The target is a Bacillales bifunctional 4-hydroxy-2-oxoglutarate aldolase/2-dehydro-3-deoxy-phosphogluconate aldolase.

Target sequence: MLSRKPTELLQALSERKIVAIIRGISADKGDAAAQALADGGIVFLEVTLNTDGALGMISRFRERYEGRLRIGAGTVLDLDDAREAAAAGAEYLISPNFDEEVLQFGLERGLDVWPGTMTPTEIVRAYKAGASAVKLFPMATLGVGYLKEIRAPLDRIPMVATGGVNLQNIRTVLDAGAAAVGLGSNLVDKKLIAEGKFEELRALAQSFTDEVEGVRRA

Starting nanobody binder, numbered sequentially along the chain: EVQLVESGGGLVQPGGSLRLSCAASGFTSSYWAEGWFRQAPGQEREFVAAIIQSGGATDYSDSAEGRFTISRDNAKNTVYLQMNSLKPEDTGVYFCARRVLDPNGRRARVWGQGTQVTVSS

The predicted pose of the binder on its target:
Amino acid sequence: MLSRKPTELLQALSERKIVAIIRGISADKGDAAAQALADGGIVFLEVTLNTDGALGMISRFRERYEGRLRIGAGTVLDLDDAREAAAAGAEYLISPNFDEEVLQFGLERGLDVWPGTMTPTEIVRAYKAGASAVKLFPMATLGVGYLKEIRAPLDRIPMVATGGVNLQNIRTVLDAGAAAVGLGSNLVDKKLIAEGKFEELRALAQSFTDEVEGVRRA
Amino acid sequence: EVQLVESGGGLVQPGGSLRLSCAASGFTSSYWAEGWFRQAPGQEREFVAAIIQSGGATDYSDSAEGRFTISRDNAKNTVYLQMNSLKPEDTGVYFCARRVLDPNGRRARVWGQGTQVTVSS
């Protein structure tokens, strides 16, 4: 069987269940957004490299939130991206695709790498090449039924389900066997951030973390 | 108009040193990486060194580590490559590059014209 001992980072992610994805927000709002997400109970942040000021955010968050947040880079499409993300201090690398050079670079630097995959062949290849988990993407198109079916033969490969996850379906996705979920605009709400509504962002983040932990608030 | 202009190349004996400069103009303040690449005759362009954000973290190729130092002067909007202990295999055209987001949100690399470095006895 393909099973390996989980990395420390993946074990922590499997407990926290949520990767919050910062994509395309204004550079001057990044620090306040990260603080609001952290105050709402988020531990894993991914900053996509197509976000203005992404490398600076990664560096500041790594220094400012040491011991509180786990900071990764997203949309890491090639070796140049991987080098820049690692230099900025990213602890993990996430991509929409599986690029073997990115994976091997991350492993050599001691980083977790979670390549984007859709099919059993991609999933197995990425995991056998050393990925600690795979990103199952895009879930909005694939659906929970696809996740259930693919988990049956591949239940020992950790999968981070990404795309279209929201407050209404997050429990269903986790119950279907995802180790964790990636949450973009449904959590990291661009309108709230643009309008400076960071307490509302914090409350939204808390709603997601409460749902994952089974906490009910009146 | 965005531009990168390299200077400082030349002919040097093995073991010598050169300092390359790359002056940037016309860029927005939102860029996150600057770097040096080189191209030997008949070879593909290869990574040498990168520096991210204002005087921030650096990364080097295996062949450059320990011998080359990338740095940046924010006031002059100029990035430098100090090359020490030069070897004949360092010969090539050295290009400065900057990664930017274009108006459509795509990542793109802007290149300078290059400066020749020749290391020969």

All structures and outcomes here are computed predictions, plausible but unverified by measurement.

## Variant 1

Q: True or false: compared with the starting design, our first template, I to V at position 52 changes binding very little.

A: False; predicted binding deteriorates. In CDR2, binder I52 rests against target L55, E84 and A87. Valine is a carbon shorter and may fill this space less well, though the model finds no reliable placement to confirm it.

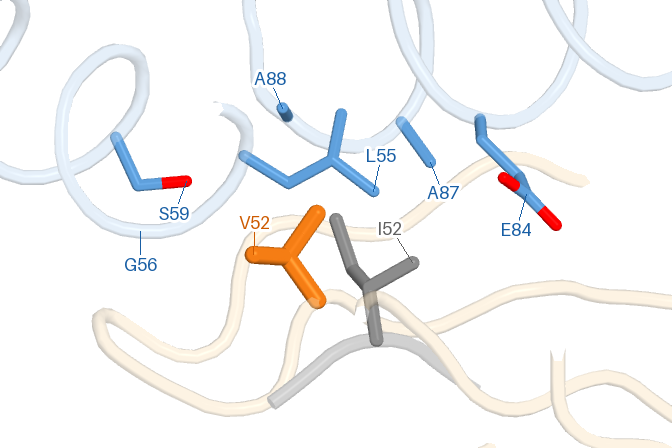
I to V at position 52 near target L55, E84 and A87, with the old side chain gray, the new one orange and target residues blue. Throughout, dashed lines are the polar contacts of just the one model drawn; the text goes by what most predictions agree on, which may be fewer bonds.

## Variant 2

Q: Should R to E at position 109 be considered a downgrade from the template?

A: Yes, a large predicted downgrade. Binder R109, in CDR3, forms a salt bridge with target D80. Glutamate reverses the charge, probably turning attraction into repulsion, and the binder no longer docks convincingly.

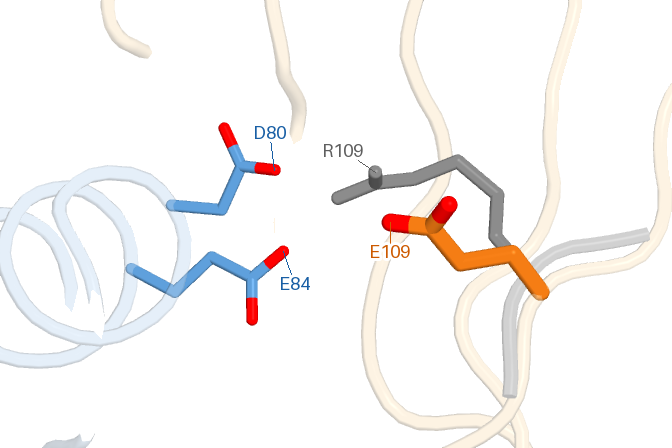
R to E at position 109, overlaid on the template's pose near target D80 and E84.

## Variant 3

Q: How would binding shift if the binder took on W to L at position 32, Q to N at position 53 and R to N at position 99?

A: It would likely weaken sharply. In the template, binder W32 in CDR1 lies against target L49 and L55, binder R99 in CDR3 pairs with target D81, and binder Q53 has no lasting contact. The variant's placement is uncertain, and the loss cannot be assigned to any one mutation.

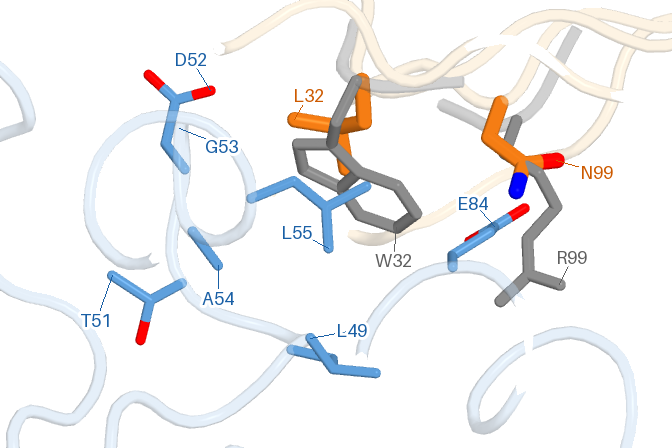
W to L at position 32 and R to N at position 99, overlaid on the template's pose near target L49, L55 and E84.

## Variant 4

Q: Up, down, or flat: binding after R to N at position 99 alone?

A: Far down, the model predicts. Binder R99 forms a salt bridge with target D81 and leans on E84. Short, neutral asparagine probably lacks the reach and charge for this acidic patch. This mutation alone is enough to leave the binder without a dependable pose.

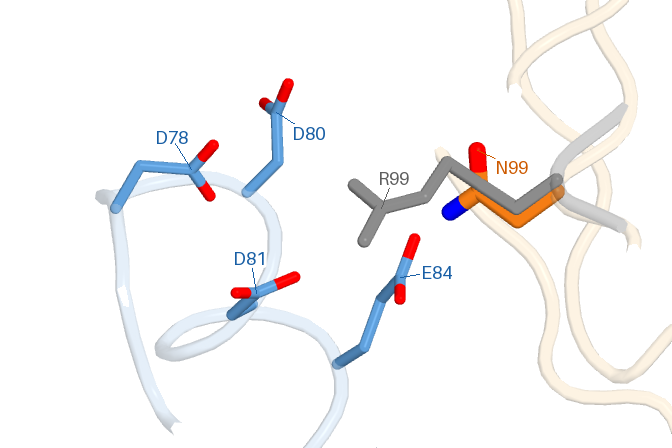
R to N at position 99, overlaid on the template's pose near target D78, D80, D81 and E84.

## Variant 5

Q: True or false: combining A to S at position 33, Q to W at position 53 and R to K at position 109 changes binding very little.

A: True, as modelled, so the template stays. Binder S33 adds a hydrogen bond to target E84, binder K109 keeps the bridge to target D80, and binder W53 finds no stable partner. Binder Y31 now meets target G53 and binder R99 meets target D80, while binder W32 leaves target L55. Gains and losses may be cancelling.

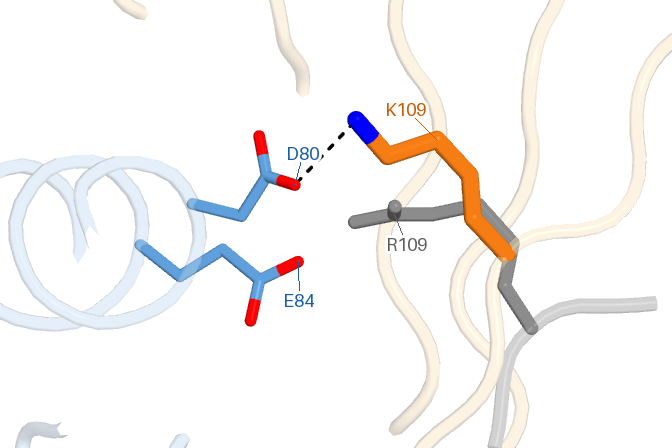
R to K at position 109, near target D80 and E84.

## Variant 6

Q: Does L to N at position 101 count as a downgrade from the template?

A: Yes, a severe one is predicted. Binder L101, in CDR3, lies along target N50, T51 and D52. Asparagine is similar in size but polar, so it may be harder to shield from water there. The model cannot place this variant with confidence.

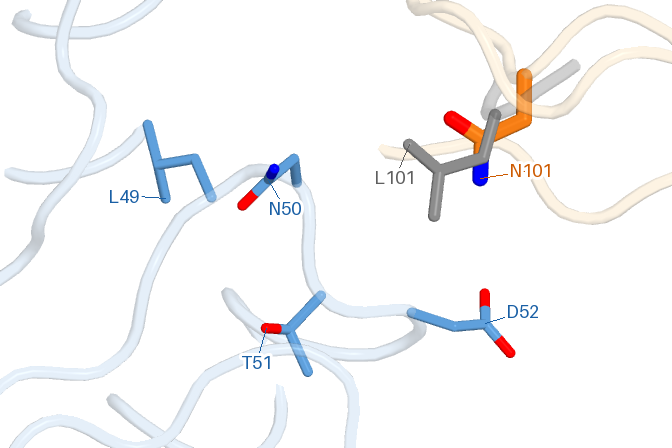
L to N at position 101, near target L49, N50, T51 and D52.

## Variant 7

Q: How would binding shift with A to G at position 57?

A: It would probably strengthen, and G57 enters the template. This CDR2 position only grazes target A87 before and after, so the contacts do not explain the gain. Glycine allows more backbone conformations and may let the loop settle more comfortably.

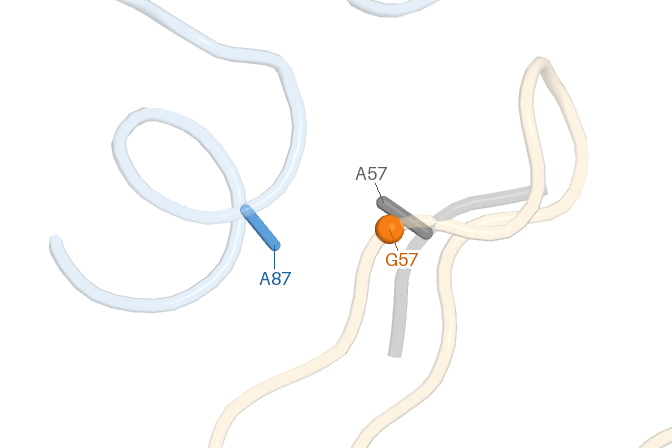
A to G at position 57, beside target A87.

## Variant 8

Q: Up, down, or flat: binding after I to L at position 52?

A: Down, by prediction. In the current template, binder I52 touches target L55, E84, A87 and A88. Leucine loses L55 while keeping the rest. Since these side chains have the same size but branch differently, shape appears to matter here.

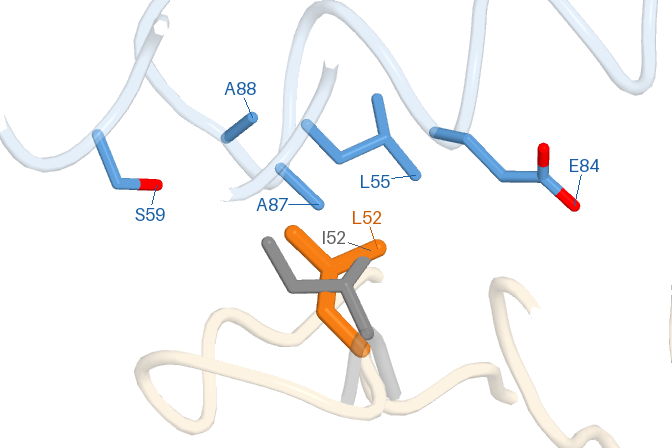
I to L at position 52, near target L55, E84, A87 and A88.

## Variant 9

Q: True or false: compared with the template, R to K at position 109 alone changes binding very little.

A: False; predicted binding improves greatly, and K109 joins G57 in the template. Both side chains lie against target D80 and form a salt bridge with it, leaving the gain unexplained by contacts. Lysine's compact charged tip may suit the site better. In variant 5, the accompanying mutations may have masked this benefit.

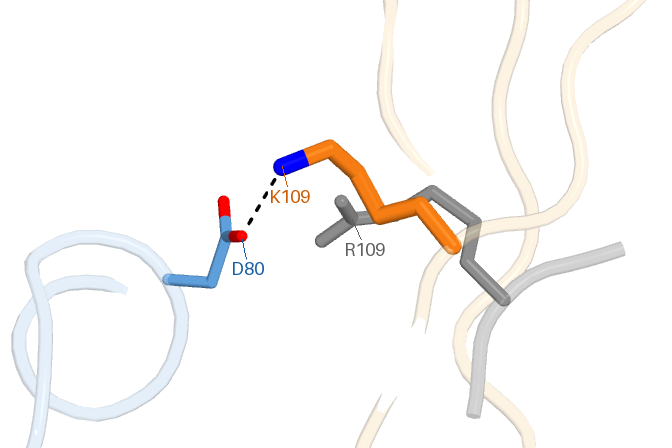
R to K at position 109, beside target D80.

## Variant 10

Q: Is a variant with A to S at position 33, I to V at position 52 and Q to W at position 53 a downgrade?

A: Yes, a large one in the model. Binder S33 gains a hydrogen bond to target E84, while binder W32 loses the one it makes to E84 in this template. Binder V52 falls short of target A88, and binder W53 remains unengaged. Serine may compete with tryptophan for the glutamate, but its effect is not isolated.

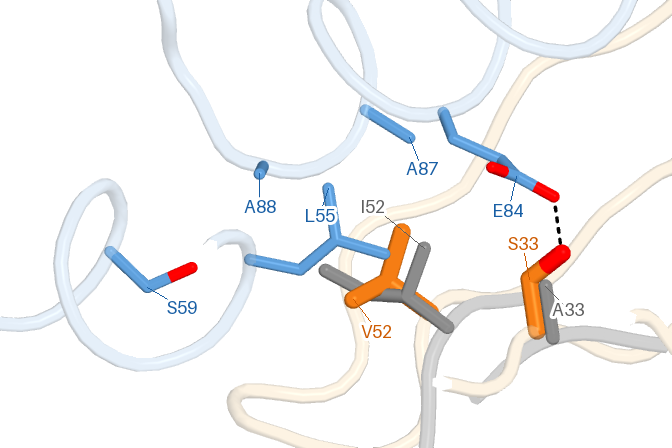
I to V at position 52 and A to S at position 33, near target L55, E84, A87 and A88.

## Variant 11

Q: How would binding shift if the binder took on I to V at position 52, S to A at position 54 and G to N at position 55?

A: It would probably strengthen, and all three CDR2 mutations enter the template. Where binder G55 had no steady partner, N55 rests on target S59 and hydrogen bonds to the backbone of target A87. Binder A54 skims target L55, G56 and S59, binder V52 gives up target A88, and binder D59 gains contact with target R83. Valine alone fared worse earlier, so its new neighbours may compensate, though neither is tested separately.

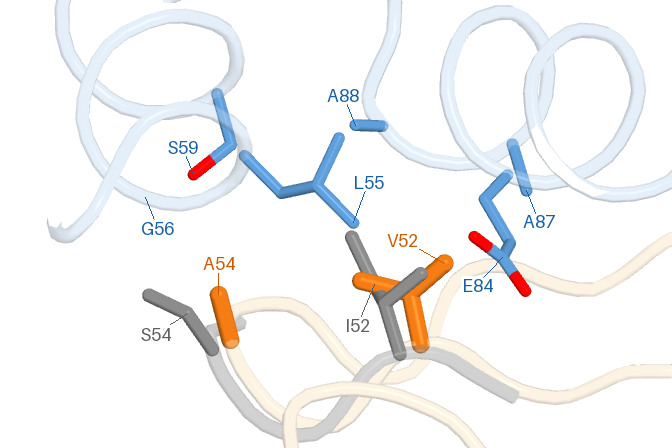
I to V at position 52 and S to A at position 54, near target L55, G56, S59 and A87.

## Variant 12

Q: Up, down, or flat: binding after K to R at position 109?

A: Down, according to the model. The bridge to target D80 survives, binder N55 adds a hydrogen bond to the backbone of target A88, and binder D59 adds a salt bridge with target R83. These gains do not account for the decline, but the preference for lysine agrees with variant 9.

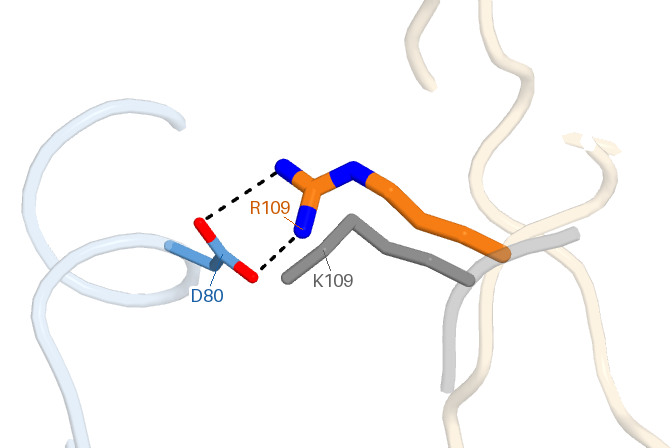
K to R at position 109, beside target D80.

## Variant 13

Q: True or false: A to N at position 54 leaves binding close to the template's.

A: False; predicted binding deteriorates greatly. Binder A54 only brushes the target helix at L55, G56 and S59. Asparagine presses on target G56, and binder W32 loses its hydrogen bond to target E84. The larger side chain may crowd the helix and disturb nearby contacts.

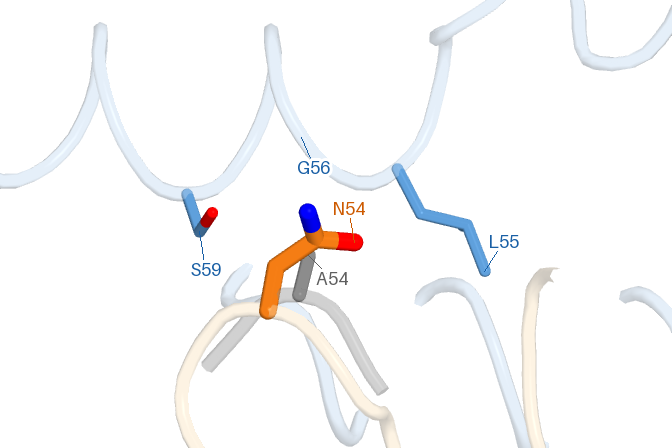
A to N at position 54, near target L55, G56 and S59.

## Variant 14

Q: Should we regard R to E at position 107 as a downgrade?

A: Yes, a major downgrade is expected. In CDR3, binder R107 lies against target L49, hydrogen bonds to the backbone of target T75 and forms a salt bridge with target D81. Glutamate cannot donate that hydrogen bond and probably repels D81. No trustworthy pose emerges.

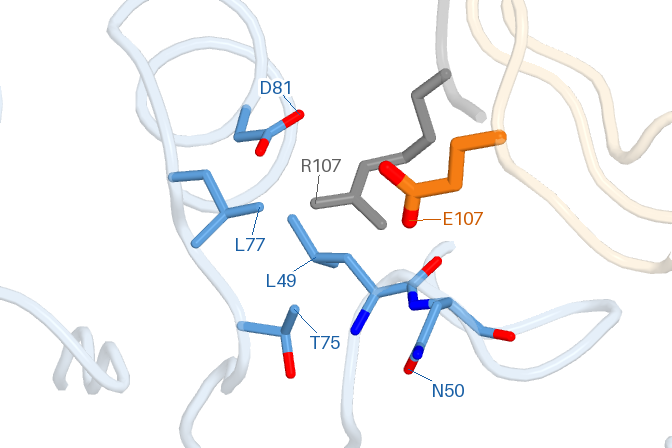
R to E at position 107, near target L49, T75 and D81.

## Variant 15

Q: How would binding respond to T to W at position 58?

A: It would probably not shift, and the template keeps T58. Either side chain at this CDR2 position makes only glancing contact with target A87. The extra bulk presumably lies outside the interface.

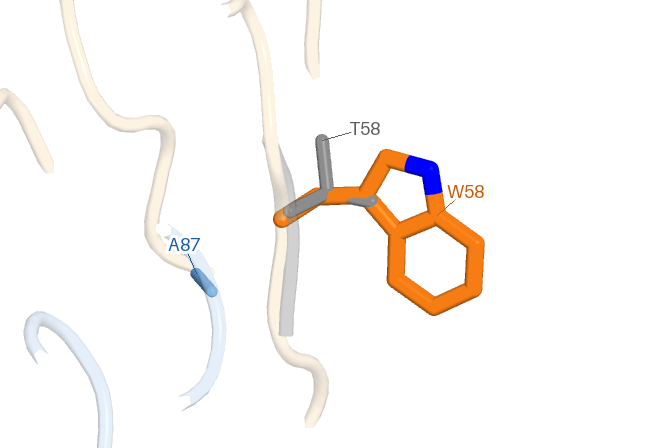
T to W at position 58, beside target A87.

## Variant 16

Q: Up, down, or flat: binding after N to H at position 55, D to E at position 59 and K to N at position 109?

A: Steeply down, as computed. Binder H55 stays against target S59 but lacks the hydrogen bond to target A87. Binder N109 offers target D80 a hydrogen bond in place of a salt bridge, and binder R99 loses touch with D80. Binder E59 keeps the bridge to target R109 and spreads onto target A86 and A87, while binder R107 settles against target D81. The lost polar interactions may outweigh the added packing, though no single mutation can be blamed.

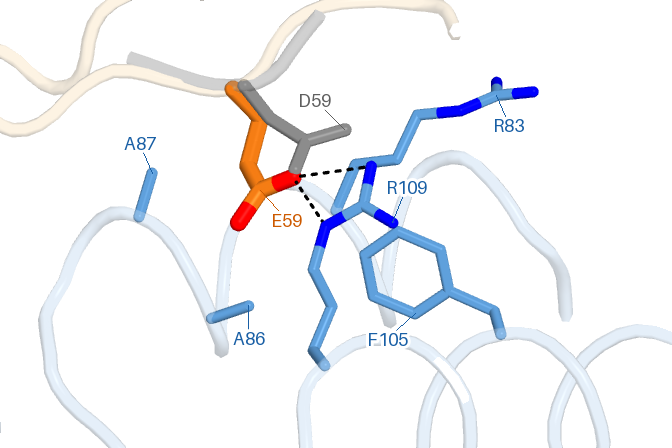
D to E at position 59, near target R83, A86, A87, F105 and R109.

## Variant 17

Q: True or false: together, W to L at position 32, A to H at position 54 and R to T at position 107 change binding very little.

A: False; predicted binding falls sharply, with no reliable docking. The variant removes binder W32, which engages target L55 and E84, and binder R107, which engages target L49, T75 and D81. It also puts a bulky histidine where asparagine fared poorly. Any of these could contribute.

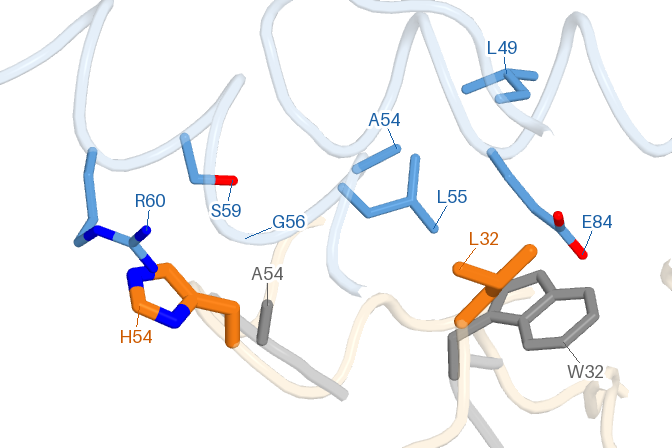
A to H at position 54 and W to L at position 32, near target L49, L55, G56, S59 and E84.

## Variant 18

Q: Would A to H at position 33 be a downgrade from the template?

A: Yes, a large predicted downgrade. In CDR1, binder H33 keeps alanine's contact with target E84 and adds a hydrogen bond. Binder N55, D59 and L101 also gain interactions with target A88, R83 and N50, respectively. However, binder W32 loses its hydrogen bond to E84, binder V52 parts from E84, and the backbone of binder Y60 loses its bond to target R109. Histidine may win its own bond at the expense of a better surrounding fit.

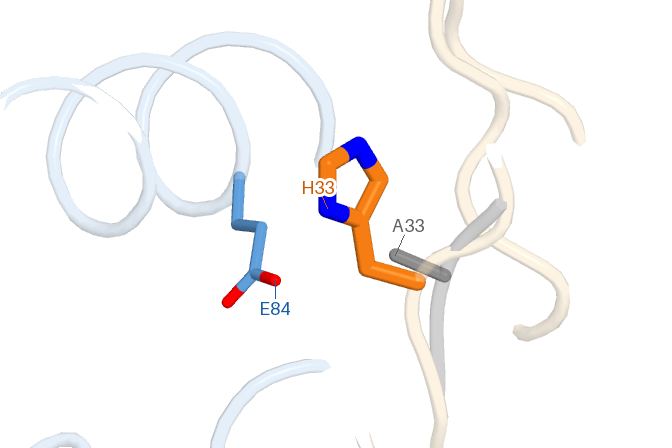
A to H at position 33, beside target E84.

## What the predictions favor

The best design is variant 11, predicted to bind far better than the start. It carries I to V at position 52, S to A at position 54, G to N at position 55, A to G at position 57 and R to K at position 109.

Final sequence: EVQLVESGGGLVQPGGSLRLSCAASGFTSSYWAEGWFRQAPGQEREFVAAIVQANGGTDYSDSAEGRFTISRDNAKNTVYLQMNSLKPEDTGVYFCARRVLDPNGRRAKVWGQGTQVTVSS

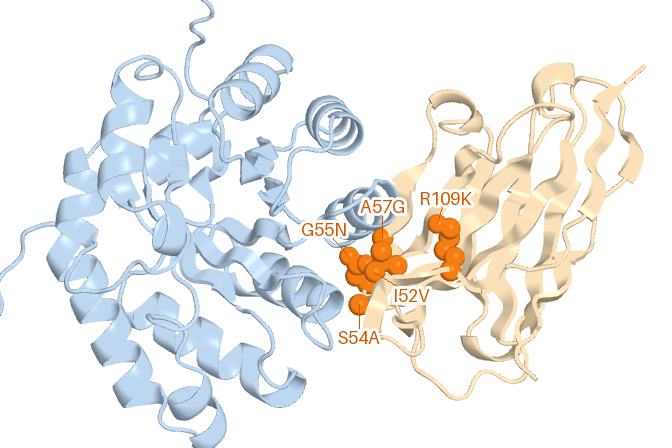
The final complex, with the target pale blue, the binder pale orange and side chains that differ from the start as orange spheres.

The predictions favor a positively charged CDR3 facing the target's acidic D80, D81 and E84: arginine at binder positions 99 and 107, and lysine in preference to arginine at 109. Binder L101 is also worth keeping. In CDR1, they favor W32 reaching target L55 and E84, with a small A33 beside it.

In CDR2, the favored combination is a branched, hydrophobic V52, a small A54, an N55 that bonds to the target backbone and a flexible G57. Valine is supported only alongside those neighbours, while position 58 tolerates bulk. Binder D59 pairs with target R109 and the binder's framework F47 rests on target R83, although neither is tested alone.

The predictions argue against reversing or removing the CDR3 charges, putting asparagine at binder position 101 or leucine at 52, and enlarging positions 33 or 54, even when doing so adds a contact.